The target is a winged helix-turn-helix transcriptional regulator from Pseudomonadota, possibly a single domain of it. Its sequence is: MSERPRTRRSSDPKVLERVRPCSVARSLQIIGDKWSFLVLREAYFGVRRYDEMREKLGIASNVLADRLARLVDAGVFDRVPYGSGSRRCEYRFTDMGRALYKPMIVMMAWGDRWLNPDAAPLRLRHRTCGNDFTPQVVCSECKEPLKANETDYFLRYELSVP

The starting design is a helical minibinder of 81 residues, with no reliably predicted position on the target. Its sequence is: GRPRTPEDEEEDRFFDDMLMIFLIEAKDEEQAARIEAFANALFDFRDRGGSAEEAYEEMAAFAEEQGIDIDAALEEYERRQ

Predicted complex (target, then binder):
Amino acid sequence: MSERPRTRRSSDPKVLERVRPCSVARSLQIIGDKWSFLVLREAYFGVRRYDEMREKLGIASNVLADRLARLVDAGVFDRVPYGSGSRRCEYRFTDMGRALYKPMIVMMAWGDRWLNPDAAPLRLRHRTCGNDFTPQVVCSECKEPLKANETDYFLRYELSVP
Amino acid sequence: GRPRTPEDEEEDRFFDDMLMIFLIEAKDEEQAARIEAFANALFDFRDRGGSAEEAYEEMAAFAEEQGIDIDAALEEYERRQ
């Protein structure tokens, strides 16, 4: 086993295109469209029905239908009947879908800071401690804030390039 | 109307899935609006105790009127299962 970490960054587009095992790239195939991510945002605010999402997002009907189908196929949503006497299904988060909450609030905090510093429209309150909060991303081992220039990367296995 | 059974829930899921496939393939917002209006009417019929067999017949007739290939939509539904 190597004792020294090695920092490597691939700049070769062909390595990325050759289906390198990359969790970010695979995530983007599911949520890498702005409409897919904005649908997730509405769902976290409790919007679960197609017609309500269409109205709130101002999205073309066929685009919304396609994005919802992709999120169901990916396992982010389940389609479930709602309410006694309900005629339509609604989209409810799976465990996988609920896990996207953390990346979403981190993206919102980034957008508030850099894109909307004078008019951040939403505050988050943590029910457990009662305080308004901003999400922080920390190392799981030492709890210090993460910094890109203090991260080393190691491949779990060798990439095969034909 | 009548209380929903697990079979009713499965049947209504099928209809909702099929109608979403129609929406994905909609040619324009006018056709999408007609699909939504039809969906509302179909589920109102189901809520009043209308049979799944009759609902399917109405959906097939609607698809034909709209130029929607219901057999292709059914194949897509089966693929998504």

Every structure and outcome here is a computed prediction, untested by experiment. Swaps are always made in the binder, starting from the best design so far.

Problem. Binder Asp12, in helix 1, has no defined contacts. Should D12S be avoided?

Solution. Not necessarily; it is predicted to be neutral. Removing this charge still leaves the binder without a settled position, so the starting design stays.

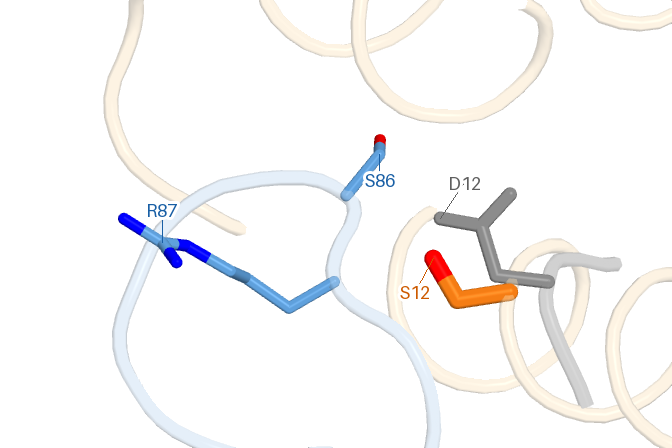
D12S near target Ser86 and Arg87, with the old side chain gray, the new one orange and target residues blue. Throughout, dashed lines are the polar contacts of just the one model drawn; a bond that most other predictions lack is treated as absent in the text.

Problem. A candidate combines D12S and L19A in helix 1 with R46L in helix 2, all at positions without defined partners. Claim: it is a better predicted binder than the starting design. Agree or disagree?

Solution. Agree, by a large margin, and all three swaps carry forward. The binder now docks, with Ser12 hydrogen-bonding to target Arg87, Leu46 resting against that same arginine, and Ala19 making no lasting contact. Removing a positive charge beside Arg87 plausibly helps. D12S is insufficient alone, but the credit cannot be divided further.

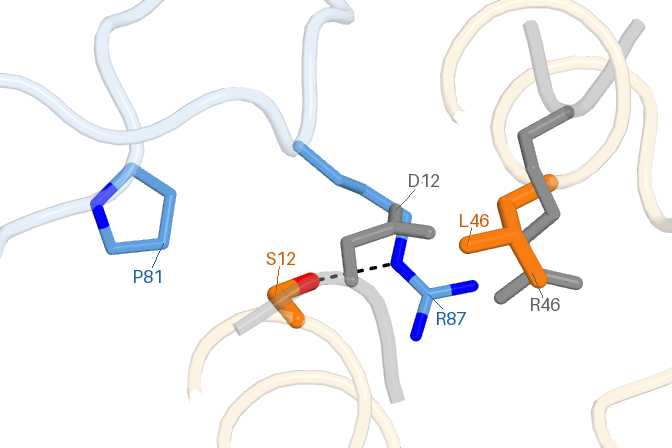
D12S and R46L with target Pro81 and Arg87.

Problem. Binder Asp8 holds target Arg87 by a salt bridge and a backbone hydrogen bond, Glu29 hydrogen-bonds to target Ser61, and Phe43 lies against target Arg87 and Arg88. Does predicted binding survive D8E, E29F and F43Q intact?

Solution. No, it weakens sharply, and the binder no longer settles anywhere. Losing the aromatic surface against the arginines could be responsible, as could forcing a ring into a polar site. The candidate is dropped.

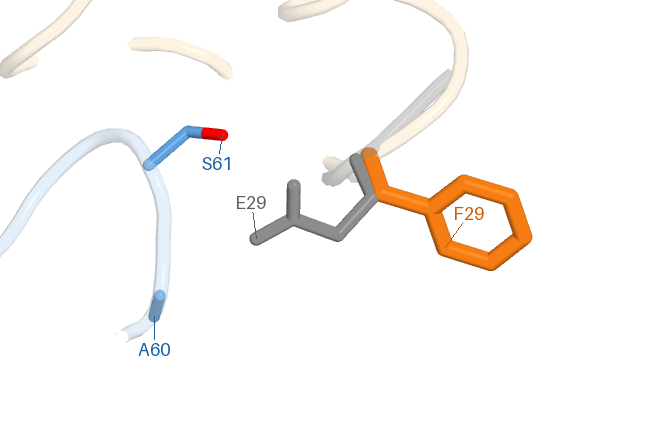
E29F near target Ala60 and Ser61, with the variant laid onto the earlier design's pose.

Problem. Binder Arg13, in helix 1, only grazes target Arg79. Is binding predicted to be tighter or looser after R13I?

Solution. Tighter, and the swap is kept. Ile13 meets target Pro81 and binder Asp16 settles against target Arg79, although binder Arg4 loses a hydrogen bond to target Ser86. A nonpolar side chain probably suits the proline while removing repulsion from Arg79.

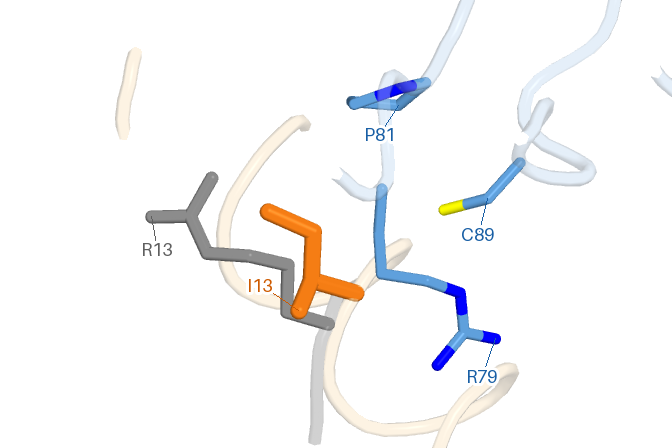
R13I with target Arg79, Pro81 and Cys89.

Problem. Binder Ile13 touches target Pro81, Leu23 touches target Tyr50, and Asp47 hydrogen-bonds to target Ser86 and the Arg87 backbone. Would a candidate with I13L, L23E and D47G be expected to bind better or worse than the best design so far?

Solution. Much worse, and it is discarded. The binder adopts a different pose, where Leu13 and Glu23 have no steady partners and the Gly47 backbone bonds to target Tyr91. Charging a nonpolar contact and removing a loop-binding side chain are both plausible causes.

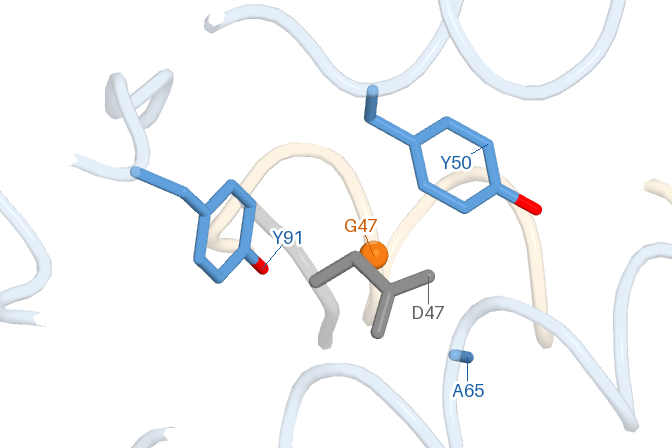
D47G with target Tyr50, Ala65 and Tyr91, the old binder laid onto the new pose.

Problem. Binder Asp16, in helix 1, touches target Cys89 and forms salt bridges with target Arg79 and Arg88. Tag the predicted binding of D16H: better, worse or tie.

Solution. Better, by a wide margin, so His16 stays. It lies against target Arg79, Cys89 and Tyr91 and hydrogen-bonds to the tyrosine. Target Arg88 now pairs with binder Asp44 and Asp47, and bonds to the backbone of binder Asn40. The polar ring seems to fit these strand residues better than a small acid, while helix 2 takes over the arginine.

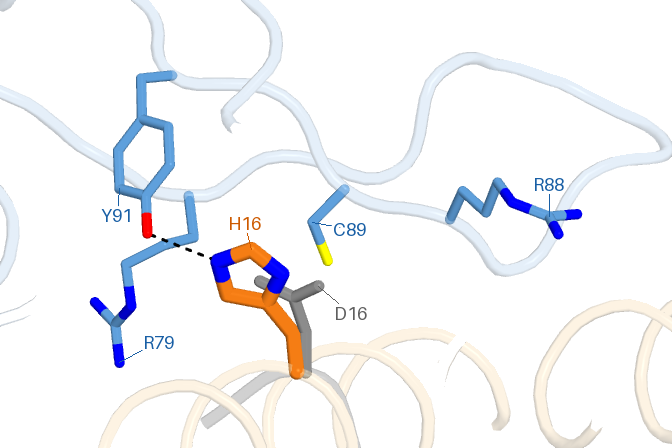
D16H with target Arg79, Arg88, Cys89 and Tyr91.

Problem. Binder Glu9, in helix 1, rests against target Pro81. Should E9M be avoided?

Solution. Not necessarily; predicted binding hardly changes, and Glu9 remains. Methionine touches the same proline, while binder Ile13 moves against target Arg79. The contact probably needs only the side chain's carbon stem.

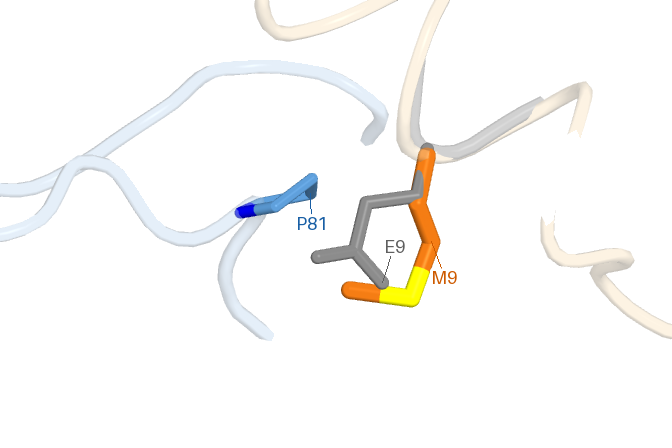
E9M with target Pro81.

Problem. Binder Ile13 now just brushes target Arg79 and Cys89. Binder Asp47 engages the target loop from Ser86 to Arg88, and Arg80, in helix 4, pairs with target Asp73. Claim: I13V, D47G and R80E together improve predicted binding. Agree or disagree?

Solution. Disagree; binding is predicted to worsen, and none is kept. Val13 contacts target Arg79, but Gly47 only skims the loop and Glu80 has no partner. Binder Glu36 also loses its bond to target Ser61. Giving up Asp47's hydrogen bond and salt bridge is a likely cost, though it is not isolated here.

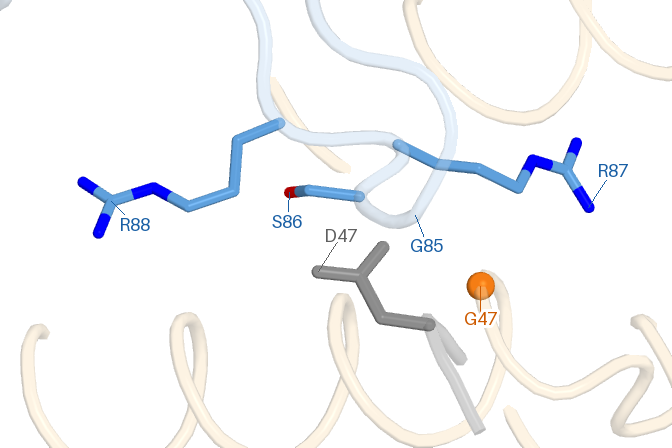
D47G with target Gly85, Ser86, Arg87 and Arg88.

Problem. Binder Leu23, in helix 1, sits against target Tyr50 and Ala65. Does predicted binding survive L23I intact?

Solution. Yes, intact, though without a gain, so Leu23 stays. Isoleucine keeps both partners and also reaches target Ser61. An aliphatic side chain of the same size appears to serve equally well.

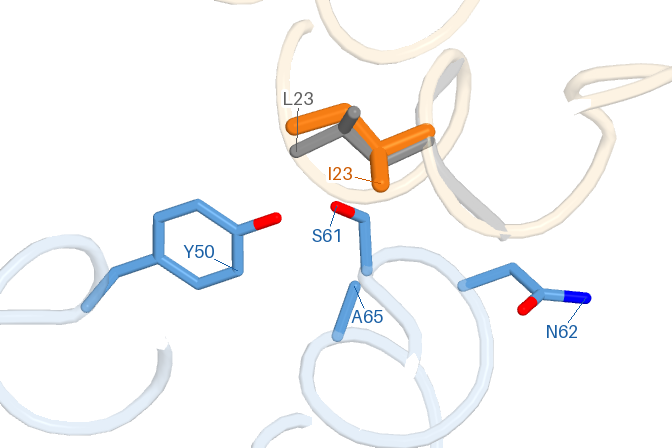
L23I with target Tyr50, Ser61, Asn62 and Ala65.

Problem. Binder Asp8 lies against target Arg87 and bonds to it through the backbone. Tighter or looser predicted binding after D8E alone?

Solution. Neither, really, and Asp8 remains. Glutamate preserves both interactions, as expected when a bond uses the main chain. Elsewhere, binder Arg4 reaches target Pro81 and binder Arg80 releases target Asp73. The earlier loss of docking therefore more likely involved E29F or F43Q.

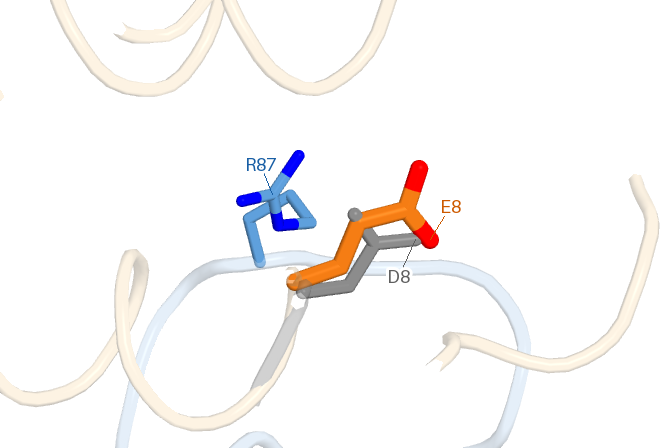
D8E with target Arg87.

Problem. Binder Ile13 makes only glancing contact with target Arg79 and Cys89. Would I13D be expected to bind better or worse than the best design so far?

Solution. Much worse, so it is rejected. Asp13 does form a salt bridge with target Arg79, but binder Glu9 leaves target Pro81, and binder Asp8 and Ser12 lose backbone-mediated bonds with target Arg87. New contacts elsewhere do not compensate. Since isoleucine also beat arginine here, this spot seems to prefer nonpolar surface to either charge.

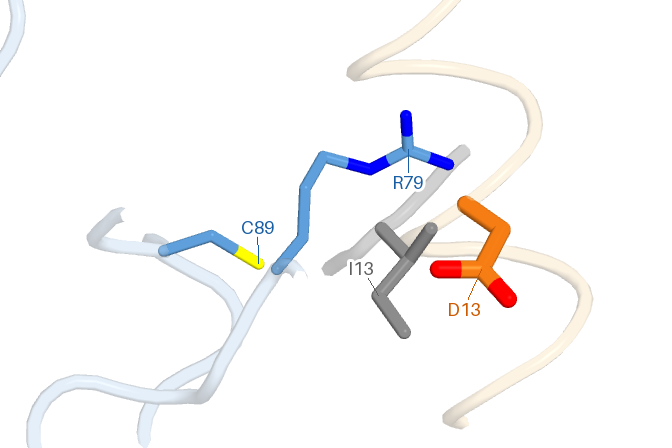
I13D with target Arg79 and Cys89.

Problem. Binder His16 touches target Arg79, Cys89 and Tyr91, with a hydrogen bond to the last. Tag the predicted binding of H16I: better, worse or tie.

Solution. Worse, by a large margin, and His16 stays. Isoleucine retains only the Cys89 contact, and binder Glu9 slips off target Pro81. With both aspartate and isoleucine inferior, the site probably rewards histidine's combination of flat shape and hydrogen bonding.

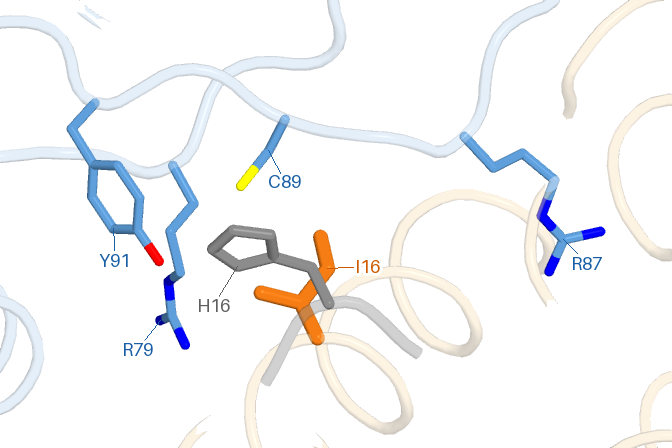
H16I with target Arg79, Arg87, Cys89 and Tyr91.

Problem. Binder Glu9 carries a negative charge beside its partner, target Pro81. Should E9K be avoided?

Solution. Not necessarily; the prediction is neutral, and Glu9 remains. Lysine still touches the proline, while binder Arg4 comes close to the like-charged target Arg87. Acidic, nonpolar and basic side chains all perform alike at position 9, suggesting that charge matters little there.

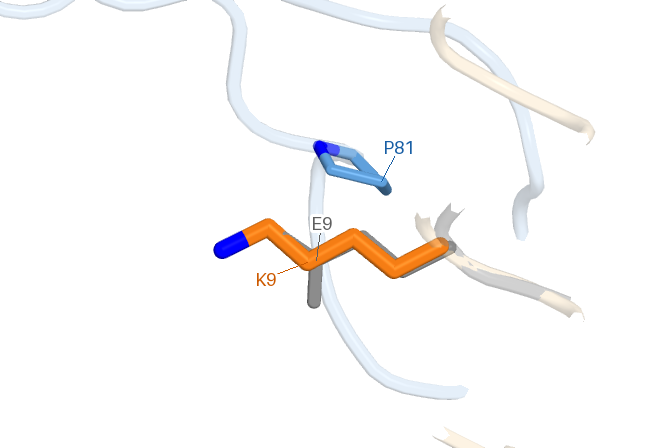
E9K with target Pro81.

Problem. Binder Leu23 contacts target Tyr50 and Ala65, Ala32 in helix 2 grazes target Ser61, and Arg80 pairs with target Asp73. Claim: L23F, A32M and R80E together make a better predicted binder. Agree or disagree?

Solution. Disagree; it is predicted to bind far worse and is dropped. Phe23 trades target Ala65 for Ser61, Met32 presses against target Ser61 and Asn62, and Glu80 is unpaired. Binder Glu29 and Glu36 lose hydrogen bonds to target Ser61 and Tyr50, respectively. The added bulk may crowd this patch, although the charge reversal could also contribute.

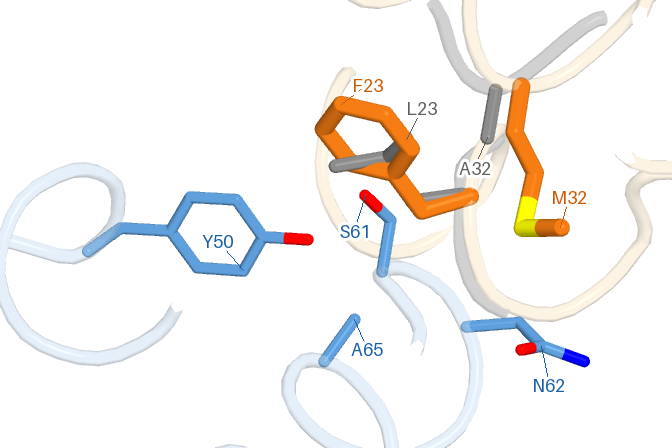
L23F and A32M with target Tyr50, Ser61, Asn62 and Ala65.

Problem. Binder Ile24, in helix 1, leans on target Ala65 and Asp66. Does predicted binding survive I24T intact?

Solution. Yes, at about the same level, and Ile24 stays. Threonine keeps only the Asp66 contact, and binder Arg80 loses its salt bridge to target Asp73. Neither lost interaction seems essential.

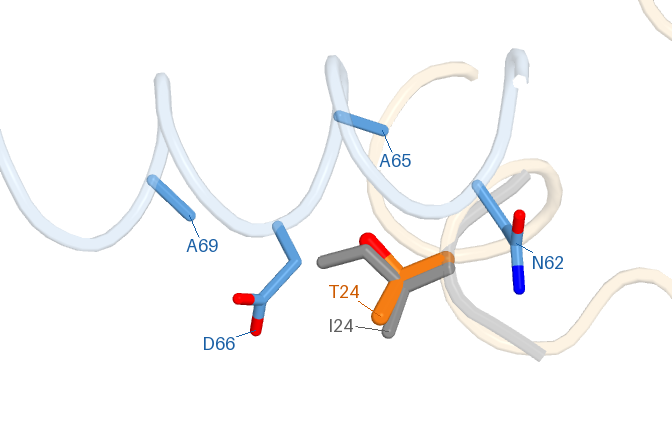
I24T with target Asn62, Ala65, Asp66 and Ala69.

Problem. Binder Glu29, in helix 2, hydrogen-bonds to the side chain and backbone of target Ser61. Tighter or looser predicted binding after E29D?

Solution. Neither, really, so Glu29 remains. The shorter aspartate makes no lasting contact, which suggests these bonds add little, perhaps because water can replace them.

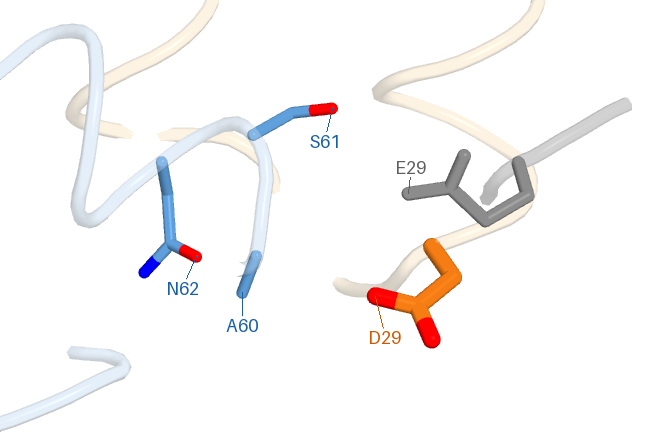
E29D with target Ala60, Ser61 and Asn62.

Problem. Binder Met20, in helix 1, touches target Tyr50 and Ala65, Glu29 bonds to target Ser61, and Arg80 pairs with target Asp73. Would M20L, E29D and R80P together be expected to bind better or worse than the best design so far?

Solution. Worse, and they are not kept. Leu20 retains both partners, Asp29 and Pro80 have none, and binder Gln81 now bonds to target Asp73. Because E29D alone is neutral, suspicion falls on leucine's different shape or proline disturbing helix 4. The contacts do not settle which.

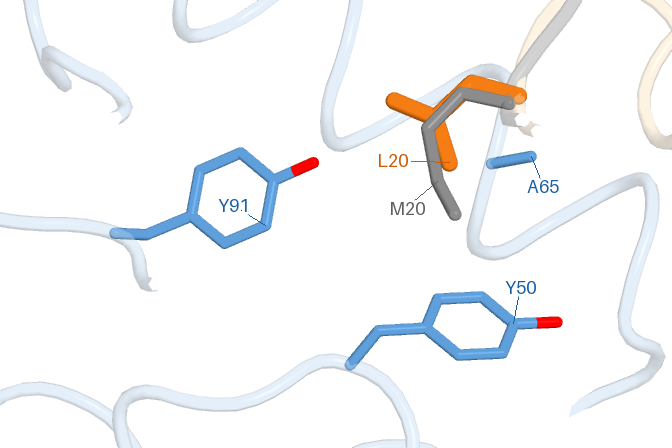
M20L with target Tyr50, Ala65 and Tyr91.

Problem. Binder Asp47 touches target Ser86, bonds to the Arg87 backbone and forms a salt bridge with Arg88. Tag the predicted binding of D47E: better, worse or tie.

Solution. Tie, and Asp47 stays. Glutamate preserves these interactions and adds a hydrogen bond to target Ser86. The flexible loop apparently accommodates an acid of either length.

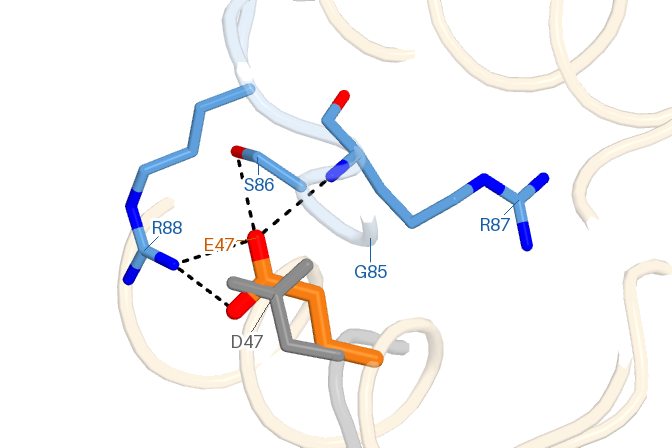
D47E with target Gly85, Ser86, Arg87 and Arg88.

The best design overall carries D12S, R13I, D16H, L19A and R46L. It has a confidently modelled interface and is predicted to bind far better than the start. Its sequence is: GRPRTPEDEEESIFFHDMAMIFLIEAKDEEQAARIEAFANALFDFLDRGGSAEEAYEEMAAFAEEQGIDIDAALEEYERRQ

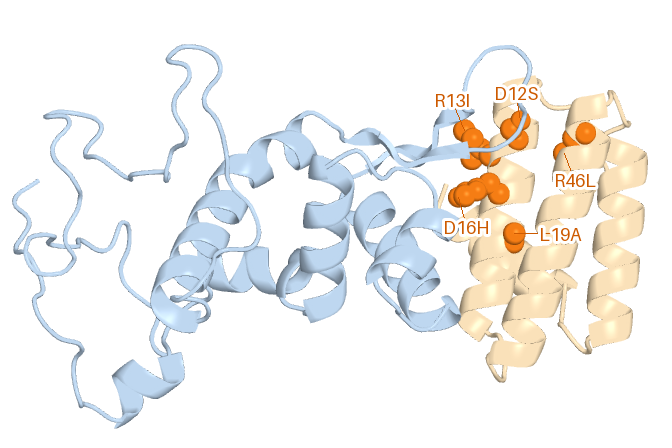
The final complex, with the target pale blue, the binder pale orange and side chains that differ from the start as orange spheres.

The predictions favor a binder that grips the target's arginine-rich loop and neighboring strands. The clearest preferences are binder His16, against target Arg79, Cys89 and Tyr91, and a nonpolar isoleucine beside it at position 13. Target Arg87 is enclosed by binder Asp8, Glu11, Ser12, Phe43 and Leu46, a mix of polar partners and nonpolar surface. Acids at binder positions 44 and 47 pair with target Arg88, and either aspartate or glutamate serves at 47.

On the target's helices, Tyr50 and Ala65 take moderately sized nonpolar side chains, binder Met20 and leucine or isoleucine at 23, while binder Glu36 bridges to target Arg54. Binder positions 8, 9, 24 and 29 tolerate the single swaps tried.

The predictions disfavor a charge at binder position 13 and aspartate or isoleucine at 16. With less certainty, because these swaps came in groups, they also disfavor losing Phe43 or the acid at 47, adding bulk near target Ser61, charging position 23, and placing glutamate or proline at 80. Even on this positively charged surface, a salt bridge is not automatically worth more than a well-fitting neutral side chain.